Scientist: The target is a DUF3024 domain-containing protein from Thermodesulfobacteriota.

Target sequence: MTLSEFEQKRIEKLFSGFCRERVPPHLHDQIRIEFRIKGNEVTLYESRPHYLDKSTWYSTPIARFKKDPKTESWQLYCADRNDKWHSYKGCPPALDIGKLLAQVKSDPTGIFWG

Starting binder: MDEETERKMEEVRRKFKENRERILREARELEKTMSPEVAYAAAVAQFLARLPVYRELPKDSKKEIYFELVDN

Modelled complex:
């Protein structure tokens, strides 16, 4: 199941704003925060240039948001130290993905950003 | 994991045990708006967020101990 056109555009606006806000423009050659929408999933990444080859960038997954097609609620996931996804149980599933993005932004446990 | 990080992890576990009843009371209050499982995870998160020794941990160690305490 895929997201509606309206929902996808809302998510693109919301996540583009978050990614832009998180990294000031003068740091864009050192770090970028990006997102990808695939089906019912949105994934946040942190990207940095390779220290030996600045033209090559590598990405680390930070957070994943999955929509359950039956309940239409979003669930937040975080990556463990082996980059395997685990549900983040520190907040309930939410109909509004923005509530989960706010949890990632505040990061009270420090497990998304450190 | 180095010995200093291991000592801090044990201190987090000790502090968690000392405060378990208070954490469970907070979880019961949170159950008014969320499932028992989510309420417990949220109460643990609130406790850890205010615990200095936890805040000193490396990111991967924070992940490890948070999941350990929530999944027990």
């Amino acid at each position: 199941m895929t997201l509606s056109e309206f929902e996808q555009k809302r998510i693109e606006k919301l996540f583009s704003g978050f990614c832009r806000e998180r990294v000031p423009p003068h740091l864009h050659d050192q770090i970028r925060i990006e997102f990808r929408i695939k089906g019912n999933e949105v994934t946040l990444y942190e990207s940095r240039p390779h220290y030996l080859d600045k033209s090559t960038w590598y990405s680390t997954p930070i957070a994943r948001f999955k929509k359950d097609p039956k309940t239409e609620s979003w669930q937040l996931y975080c990556a463990d130290r082996n980059d395997k996804w685990h549900s983040y149980k520190g907040c309930p599933p939410a109909l509004d993905i923005g509530k989960l993005l706010a949890q990632v932004k505040s990061d009270p446990t420090g497990i998304f950003w450190g | 994991m180095d010995e200093e990080t291991e000592r801090k992890m044990e201190e987090v576990r000790r502090k968690f045990k000392e405060n378990r009843e208070r954490i469970l009371r907070e979880a019961r209050e949170l159950e008014k708006t969320m499932s028992p499982e989510v309420a417990y995870a949220a109460a643990v998160a609130q406790f850890l967020a205010r615990l200095p020794v936890y805040r000193e941990l490396p990111k991967d160690s924070k992940k490890e101990i948070y999941f350990e305490l929530v999944d027990n």

Colleague: Every structure and outcome here comes from a computational prediction, and none from a laboratory measurement.

Scientist: What happens with Val38→Ile in the binder's second helix, where valine rests against the target's Cys91 and Pro92?

Colleague: The replacement is predicted to be neutral, so valine stays. Isoleucine meets the same residues, and its extra carbon apparently reaches nothing useful.

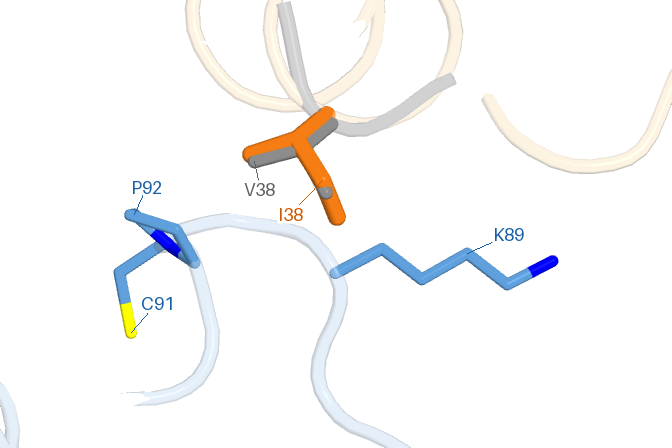
Val38→Ile near the target's Lys89, Cys91 and Pro92, with the old side chain gray, the new one orange and target residues blue. These views use one predicted model apiece and draw its polar contacts as dashes; the text counts only contacts that most of the models share.

Scientist: Farther along that helix, Ala49 sits against the target's Pro108. What about Ala49→Lys?

Colleague: There is no real predicted change, and alanine is kept. Lysine only grazes Pro108, so its length and charge seem to go unused.

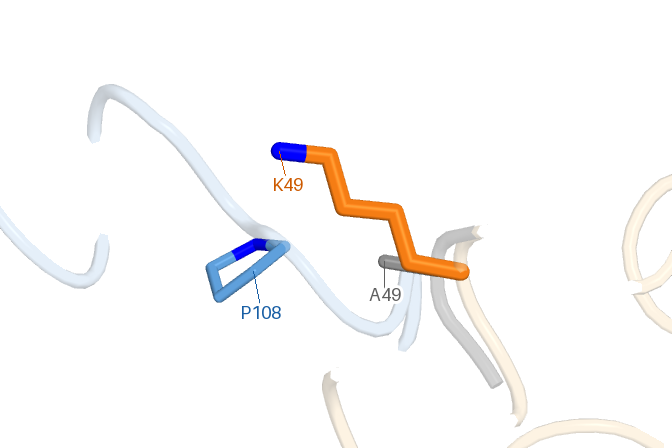
Ala49→Lys beside the target's Pro108.

Scientist: Back at the valine touching the target's Cys91 and Pro92, how does Val38→Tyr fare?

Colleague: It gives a large predicted gain and becomes the best design so far. Tyrosine keeps those contacts, extends to the target's Lys89 and Pro93, and hydrogen bonds to Gln75. Elsewhere, the binder's Glu64 takes over from Asp60 in lying against the target's Arg81. The ring probably covers this proline-rich loop more fully while presenting a polar tip to the nearby strand.

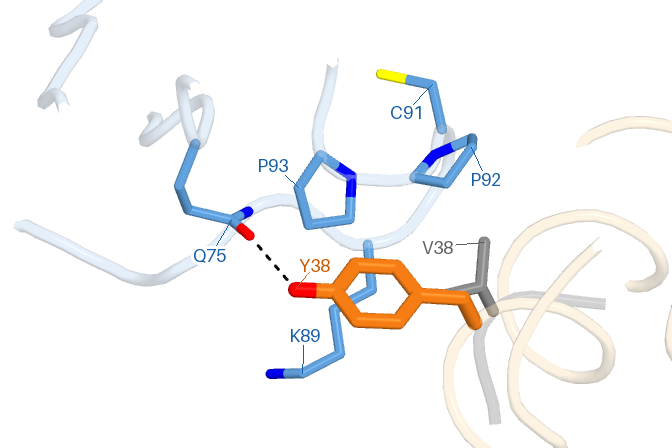
Val38→Tyr with the target's Gln75, Lys89, Cys91, Pro92 and Pro93.

Scientist: With Tyr38 carried forward, what does Gln46→Gly do? That second-helix glutamine has no lasting contact with the target.

Colleague: This variant is predicted to be neutral and is not adopted. Glycine makes no consistent contact either, suggesting that the interface does not depend on this side chain.

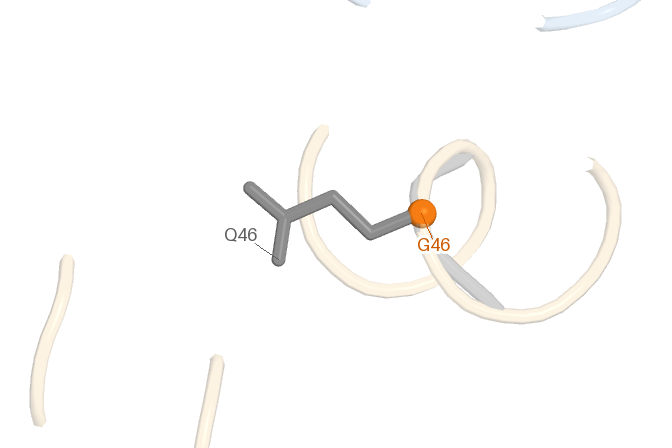
Gln46→Gly, with no target residue close enough to be drawn.

Scientist: Tyr38 spans the target's loop and bonds to its Gln75. What follows from Tyr38→Trp?

Colleague: A large predicted loss, so tyrosine remains. Tryptophan still covers the loop and touches the target's Tyr88 and Gln75, but the hydrogen bond disappears, as does the packing of binder Glu64 against target Arg81. The site seems to favor tyrosine's shape and hydroxyl over sheer aromatic area.

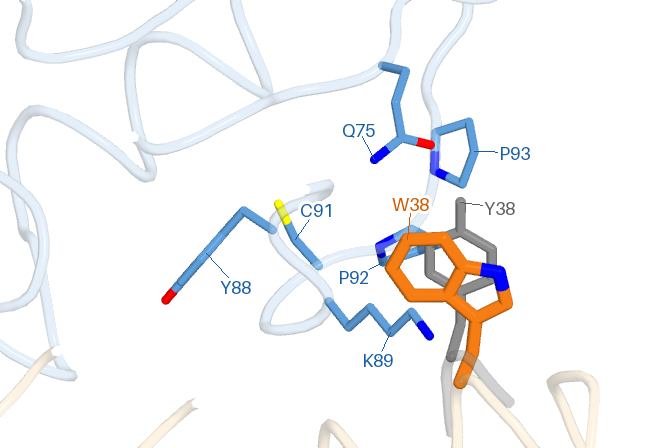
Tyr38→Trp with the target's Gln75, Tyr88, Lys89, Cys91, Pro92 and Pro93.

Scientist: In the binder's fourth helix, Tyr66 contacts the target's Tyr88, Thr109 and Ile111 and hydrogen bonds to the Gly90 backbone. What about Tyr66→Glu?

Colleague: That is predicted to be strongly deleterious, and Tyr66 stays. The variant cannot be placed reliably on the target, so its contacts are unknown. A likely reason is that a charged carboxylate substitutes poorly for a ring bridging two stretches of the target through largely nonpolar contacts.

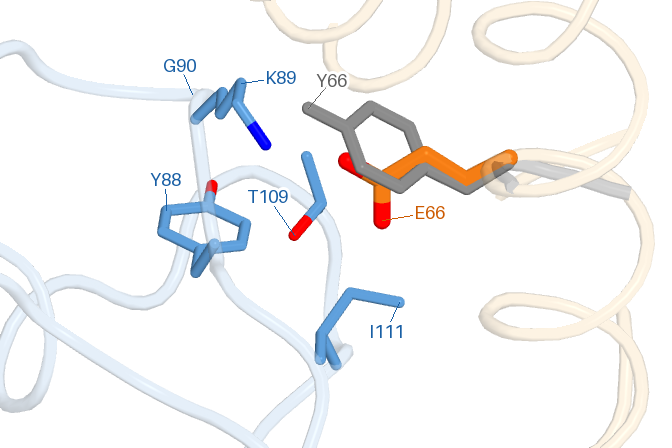
Tyr66→Glu laid onto the earlier design's pose, with the target's Tyr88, Gly90, Thr109 and Ile111.

Scientist: Lys62, in the same helix, lies against the target's Gly110. How does Lys62→Leu compare?

Colleague: It comes out neutral in the prediction, so lysine is retained. Leucine also meets Gly110, suggesting that this contact needs no charge. Other changes may offset each other: binder Arg55 bonds to the target's Pro108 backbone and binder Asp60 meets Arg81, while binder Lys59 and Lys63 lose packing against Phe112 and Ala79, respectively.

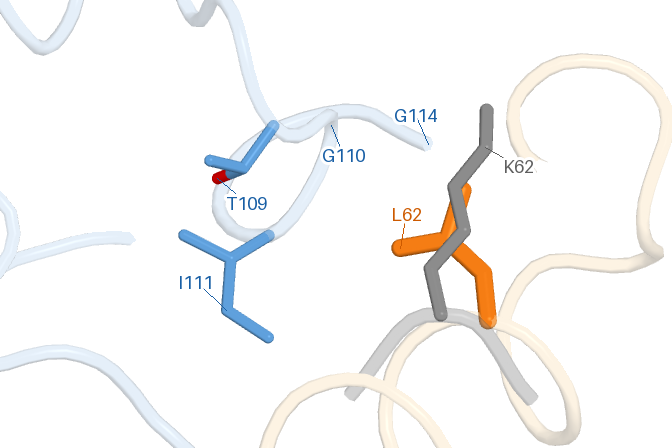
Lys62→Leu near the target's Thr109, Gly110, Ile111 and Gly114.

Scientist: Near the binder's end, Asp71 hydrogen bonds to the target's His86. What is the effect of Asp71→Ala?

Colleague: The prediction is a loss, so aspartate stays. Alanine has no persistent target contact, and packing against the target's Arg81 shifts from binder Glu64 back to Asp60. Losing the bond to histidine plausibly loosens this end of the helix.

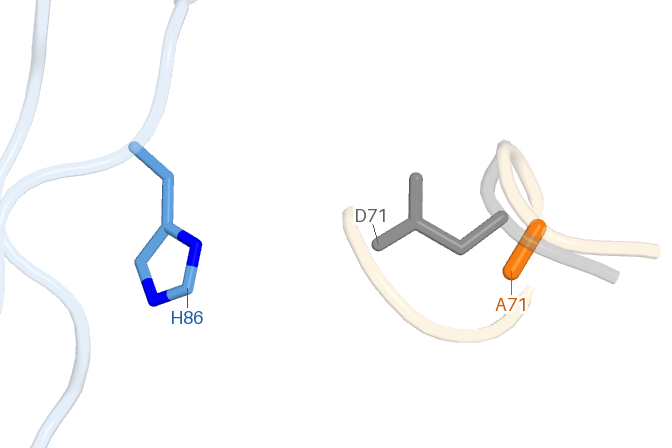
Asp71→Ala beside the target's His86.

Scientist: And Lys62→Arg, replacing the lysine that touches the target's Gly110?

Colleague: It is predicted to be deleterious and is set aside. Arginine keeps that contact and adds hydrogen bonds to the target's backbone at Gly110 and Trp113, while binder Glu64 loses its packing against target Arg81. The contacts do not clearly explain the result, and they show that added hydrogen bonds need not improve a design.

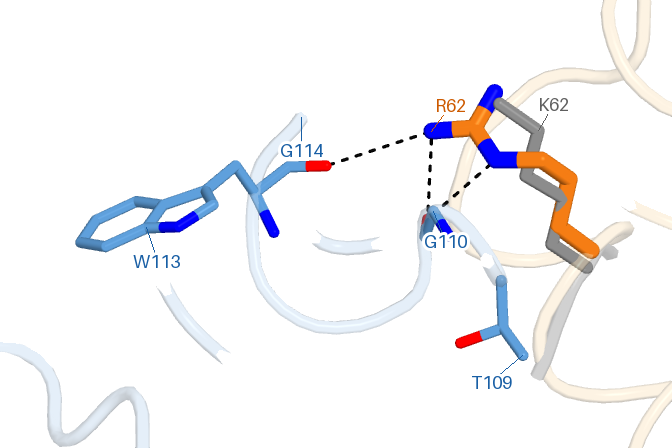
Lys62→Arg near the target's Thr109, Gly110, Trp113 and Gly114.

Scientist: The binder's Phe67, also in the fourth helix, leans on Cys78 and His86 in the target's strands. What does Phe67→Met do?

Colleague: It brings a predicted loss, leaving phenylalanine in place. Methionine holds on to His86 but not Cys78, and binder Lys63 loses contact with target Asp80. This flexible side chain may give up some of the ring's coverage without supplying anything in return.

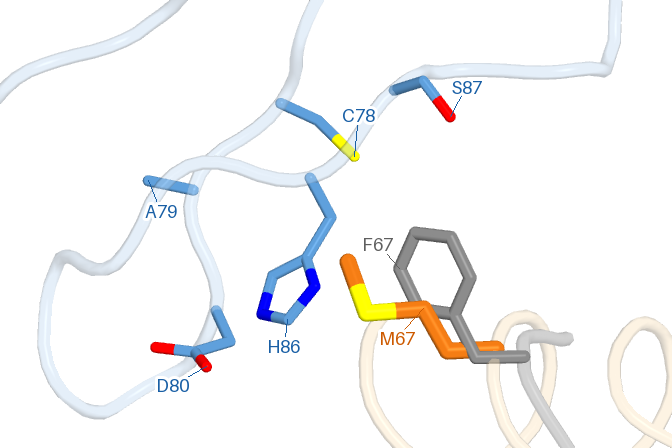
Phe67→Met with the target's Cys78, Ala79, Asp80, His86 and Ser87.

Scientist: In the second helix, Ala42 only brushes the target's Lys89 and Gly90. How about Ala42→Val?

Colleague: This replacement is predicted to be beneficial and joins Tyr38 in the best design so far. Valine settles against Gly90. Because glycine has no side chain, the added methyl groups probably fill space over the loop's backbone that alanine leaves open.

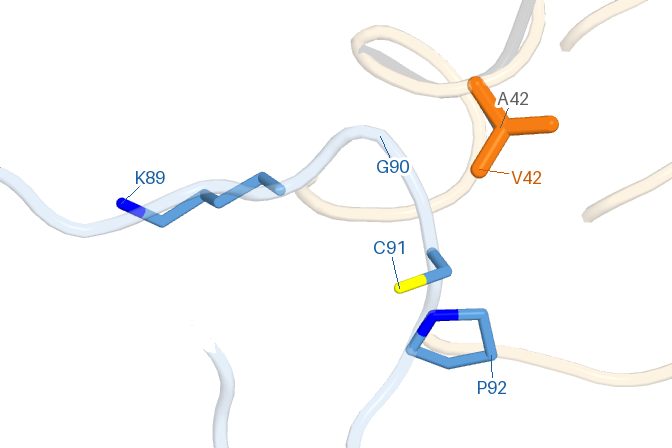
Ala42→Val with the target's Lys89, Gly90, Cys91 and Pro92.

Scientist: What about Lys17→Arg in the binder's first helix, where lysine makes no regular contact with the target?

Colleague: The predicted effect is neutral, and Lys17 stays. Arginine preserves the charge and likewise finds no stable partner on the target.

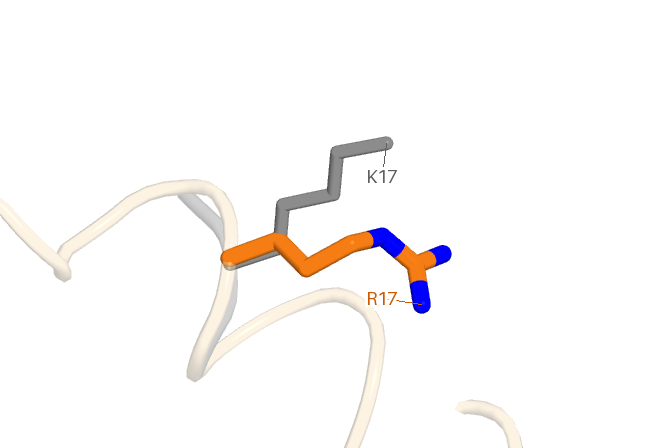
Lys17→Arg, with no target residue near enough to be shown.

Scientist: Ala41, next to the binder's Val42, rests against the target's Lys89. What comes of Ala41→Gly?

Colleague: A predicted gain, making this the best design so far. Glycine itself only skims the target's Lys89 and Gly90, but binder Val42 now forms a backbone-to-backbone hydrogen bond with Lys89. The binder's Val70 also reaches Lys89, and its Tyr66 switches its hydrogen bond from the Gly90 backbone to that of Lys89. Glycine usually costs helix stability, but removing the methyl group here may let the loop nestle closer.

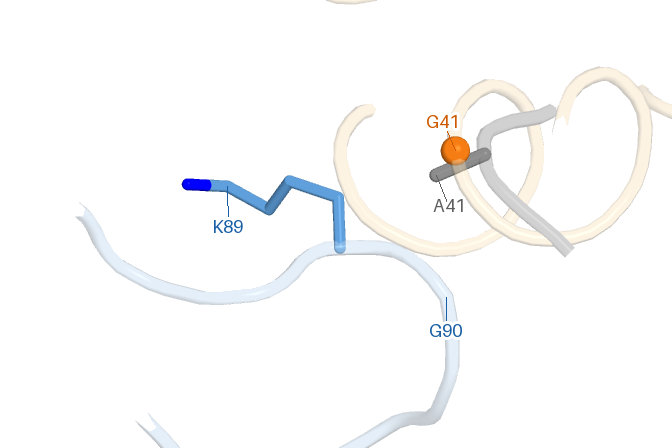
Ala41→Gly beside the target's Lys89 and Gly90.

Scientist: In that design, Lys59 of the fourth helix bonds to the target's Phe112 backbone and lies along Trp113 and Gly114. What happens with Lys59→Glu?

Colleague: The predicted loss is large, so lysine is kept. Glutamate retains only the Gly114 contact. It cannot donate a hydrogen bond to a backbone carbonyl as lysine can, and its negative charge may be unwelcome near the carboxylate that ends the target chain.

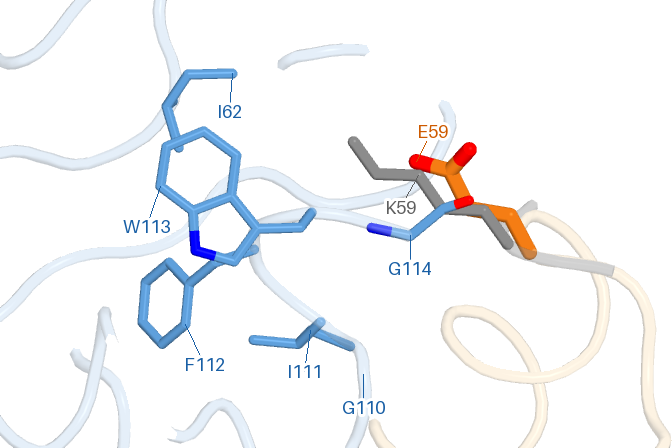
Lys59→Glu with target residues including Phe112, Trp113 and Gly114.

Scientist: Returning to Tyr38, with its bond to the target's Gln75 and its contacts along the loop, how does Tyr38→Asp do?

Colleague: Aspartate is predicted to be deleterious and is not carried forward. It loses the Gln75 bond and makes only glancing contact with the target's Lys89, Pro92 and Pro93. The binder's Glu37, Val42 and Tyr66 also lose some packing, though its Lys62 gains contact with target Gly110. Aspartate is probably too short and polar to span this patch.

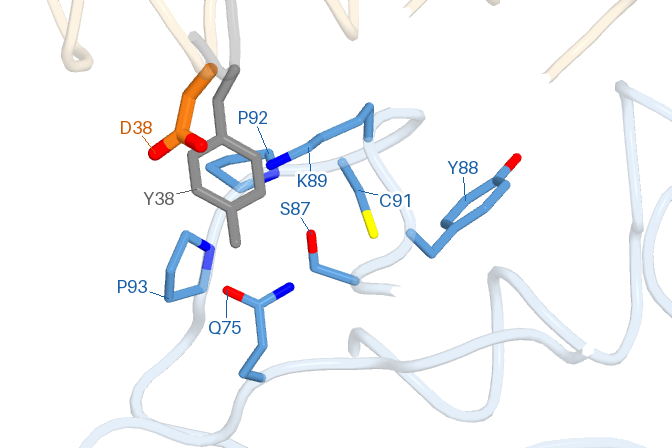
Tyr38→Asp with target residues including Gln75, Lys89, Pro92 and Pro93.

Scientist: Lys15, in the binder's first helix, has no sustained target contact. What does Lys15→Glu do?

Colleague: The prediction is essentially unchanged, so lysine remains. Glutamate does not engage the target either, which probably explains why reversing the charge is tolerated here.

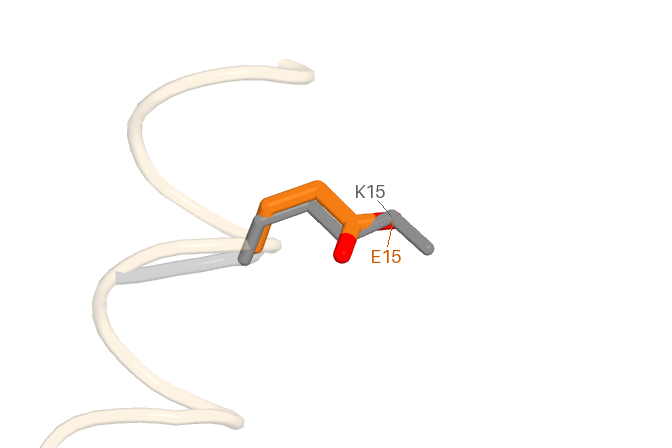
Lys15→Glu, with no target residue within drawing range.

Scientist: The binder's Phe67 now covers the target's Cys78, Ala79, Asp80 and His86. What about Phe67→Arg?

Colleague: It is predicted to be neutral, and phenylalanine stays. Arginine keeps only His86 as a partner but adds a hydrogen bond to it. The binder's Lys59 and Lys62 gain packing, its Lys63 loses some, and its Tyr66 bonds to target Gly90 again instead of Lys89. The histidine bond may supply compensation that methionine lacks, although the two replacements are made in different designs.

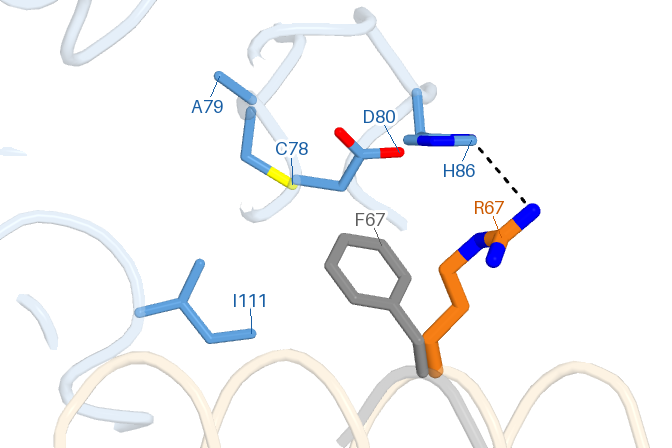
Phe67→Arg with the target's Cys78, Ala79, Asp80, His86 and Ile111.

Scientist: Which design is best overall?

Colleague: The one combining Val38→Tyr, Ala42→Val and Ala41→Gly, a large predicted gain over the start, with a confidently modelled interface.

Its sequence is: MDEETERKMEEVRRKFKENRERILREARELEKTMSPEYAYGVAVAQFLARLPVYRELPKDSKKEIYFELVDN

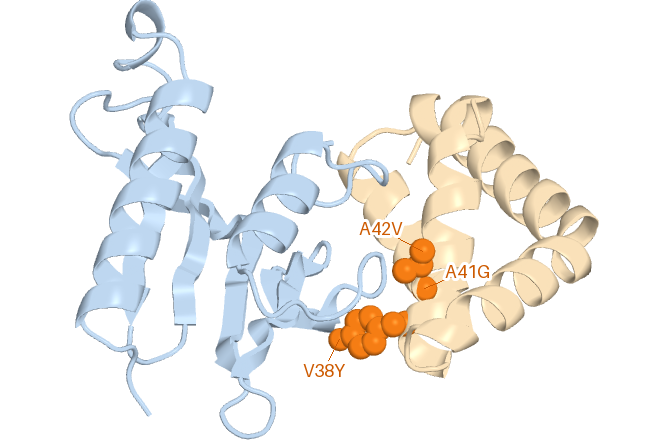
The whole final complex, with the target pale blue, the binder pale orange and side chains that differ from the start as orange spheres.

Scientist: So what does this target want from a binder?

Colleague: The predictions favor a close fit to the target's loop from Lys89 to Pro93. On the binder's second helix, that means tyrosine at 38 to cover the loop and reach target Gln75, glycine at 41 to leave room, and a compact nonpolar valine at 42 against target Gly90.

On the fourth helix, they favor the aromatic Tyr66 and a positive hydrogen bond donor at 59, facing the target's terminal backbone. The target's His86 is well served by phenylalanine or arginine at binder position 67. Asp71 is preferred to alanine, although its histidine bond is not among the final design's contacts. The binder's Glu37 and Glu64 form salt bridges with target Lys89 and Arg81, and its Tyr54 and Lys63 bond to the target's backbone, but no variant tests their importance.

The predictions argue against acidic side chains at binder positions 38, 59 and 66, and against tryptophan at 38, arginine at 62 and methionine at 67. The replacements at 15, 17 and 46, which lack lasting target contacts, make little predicted difference.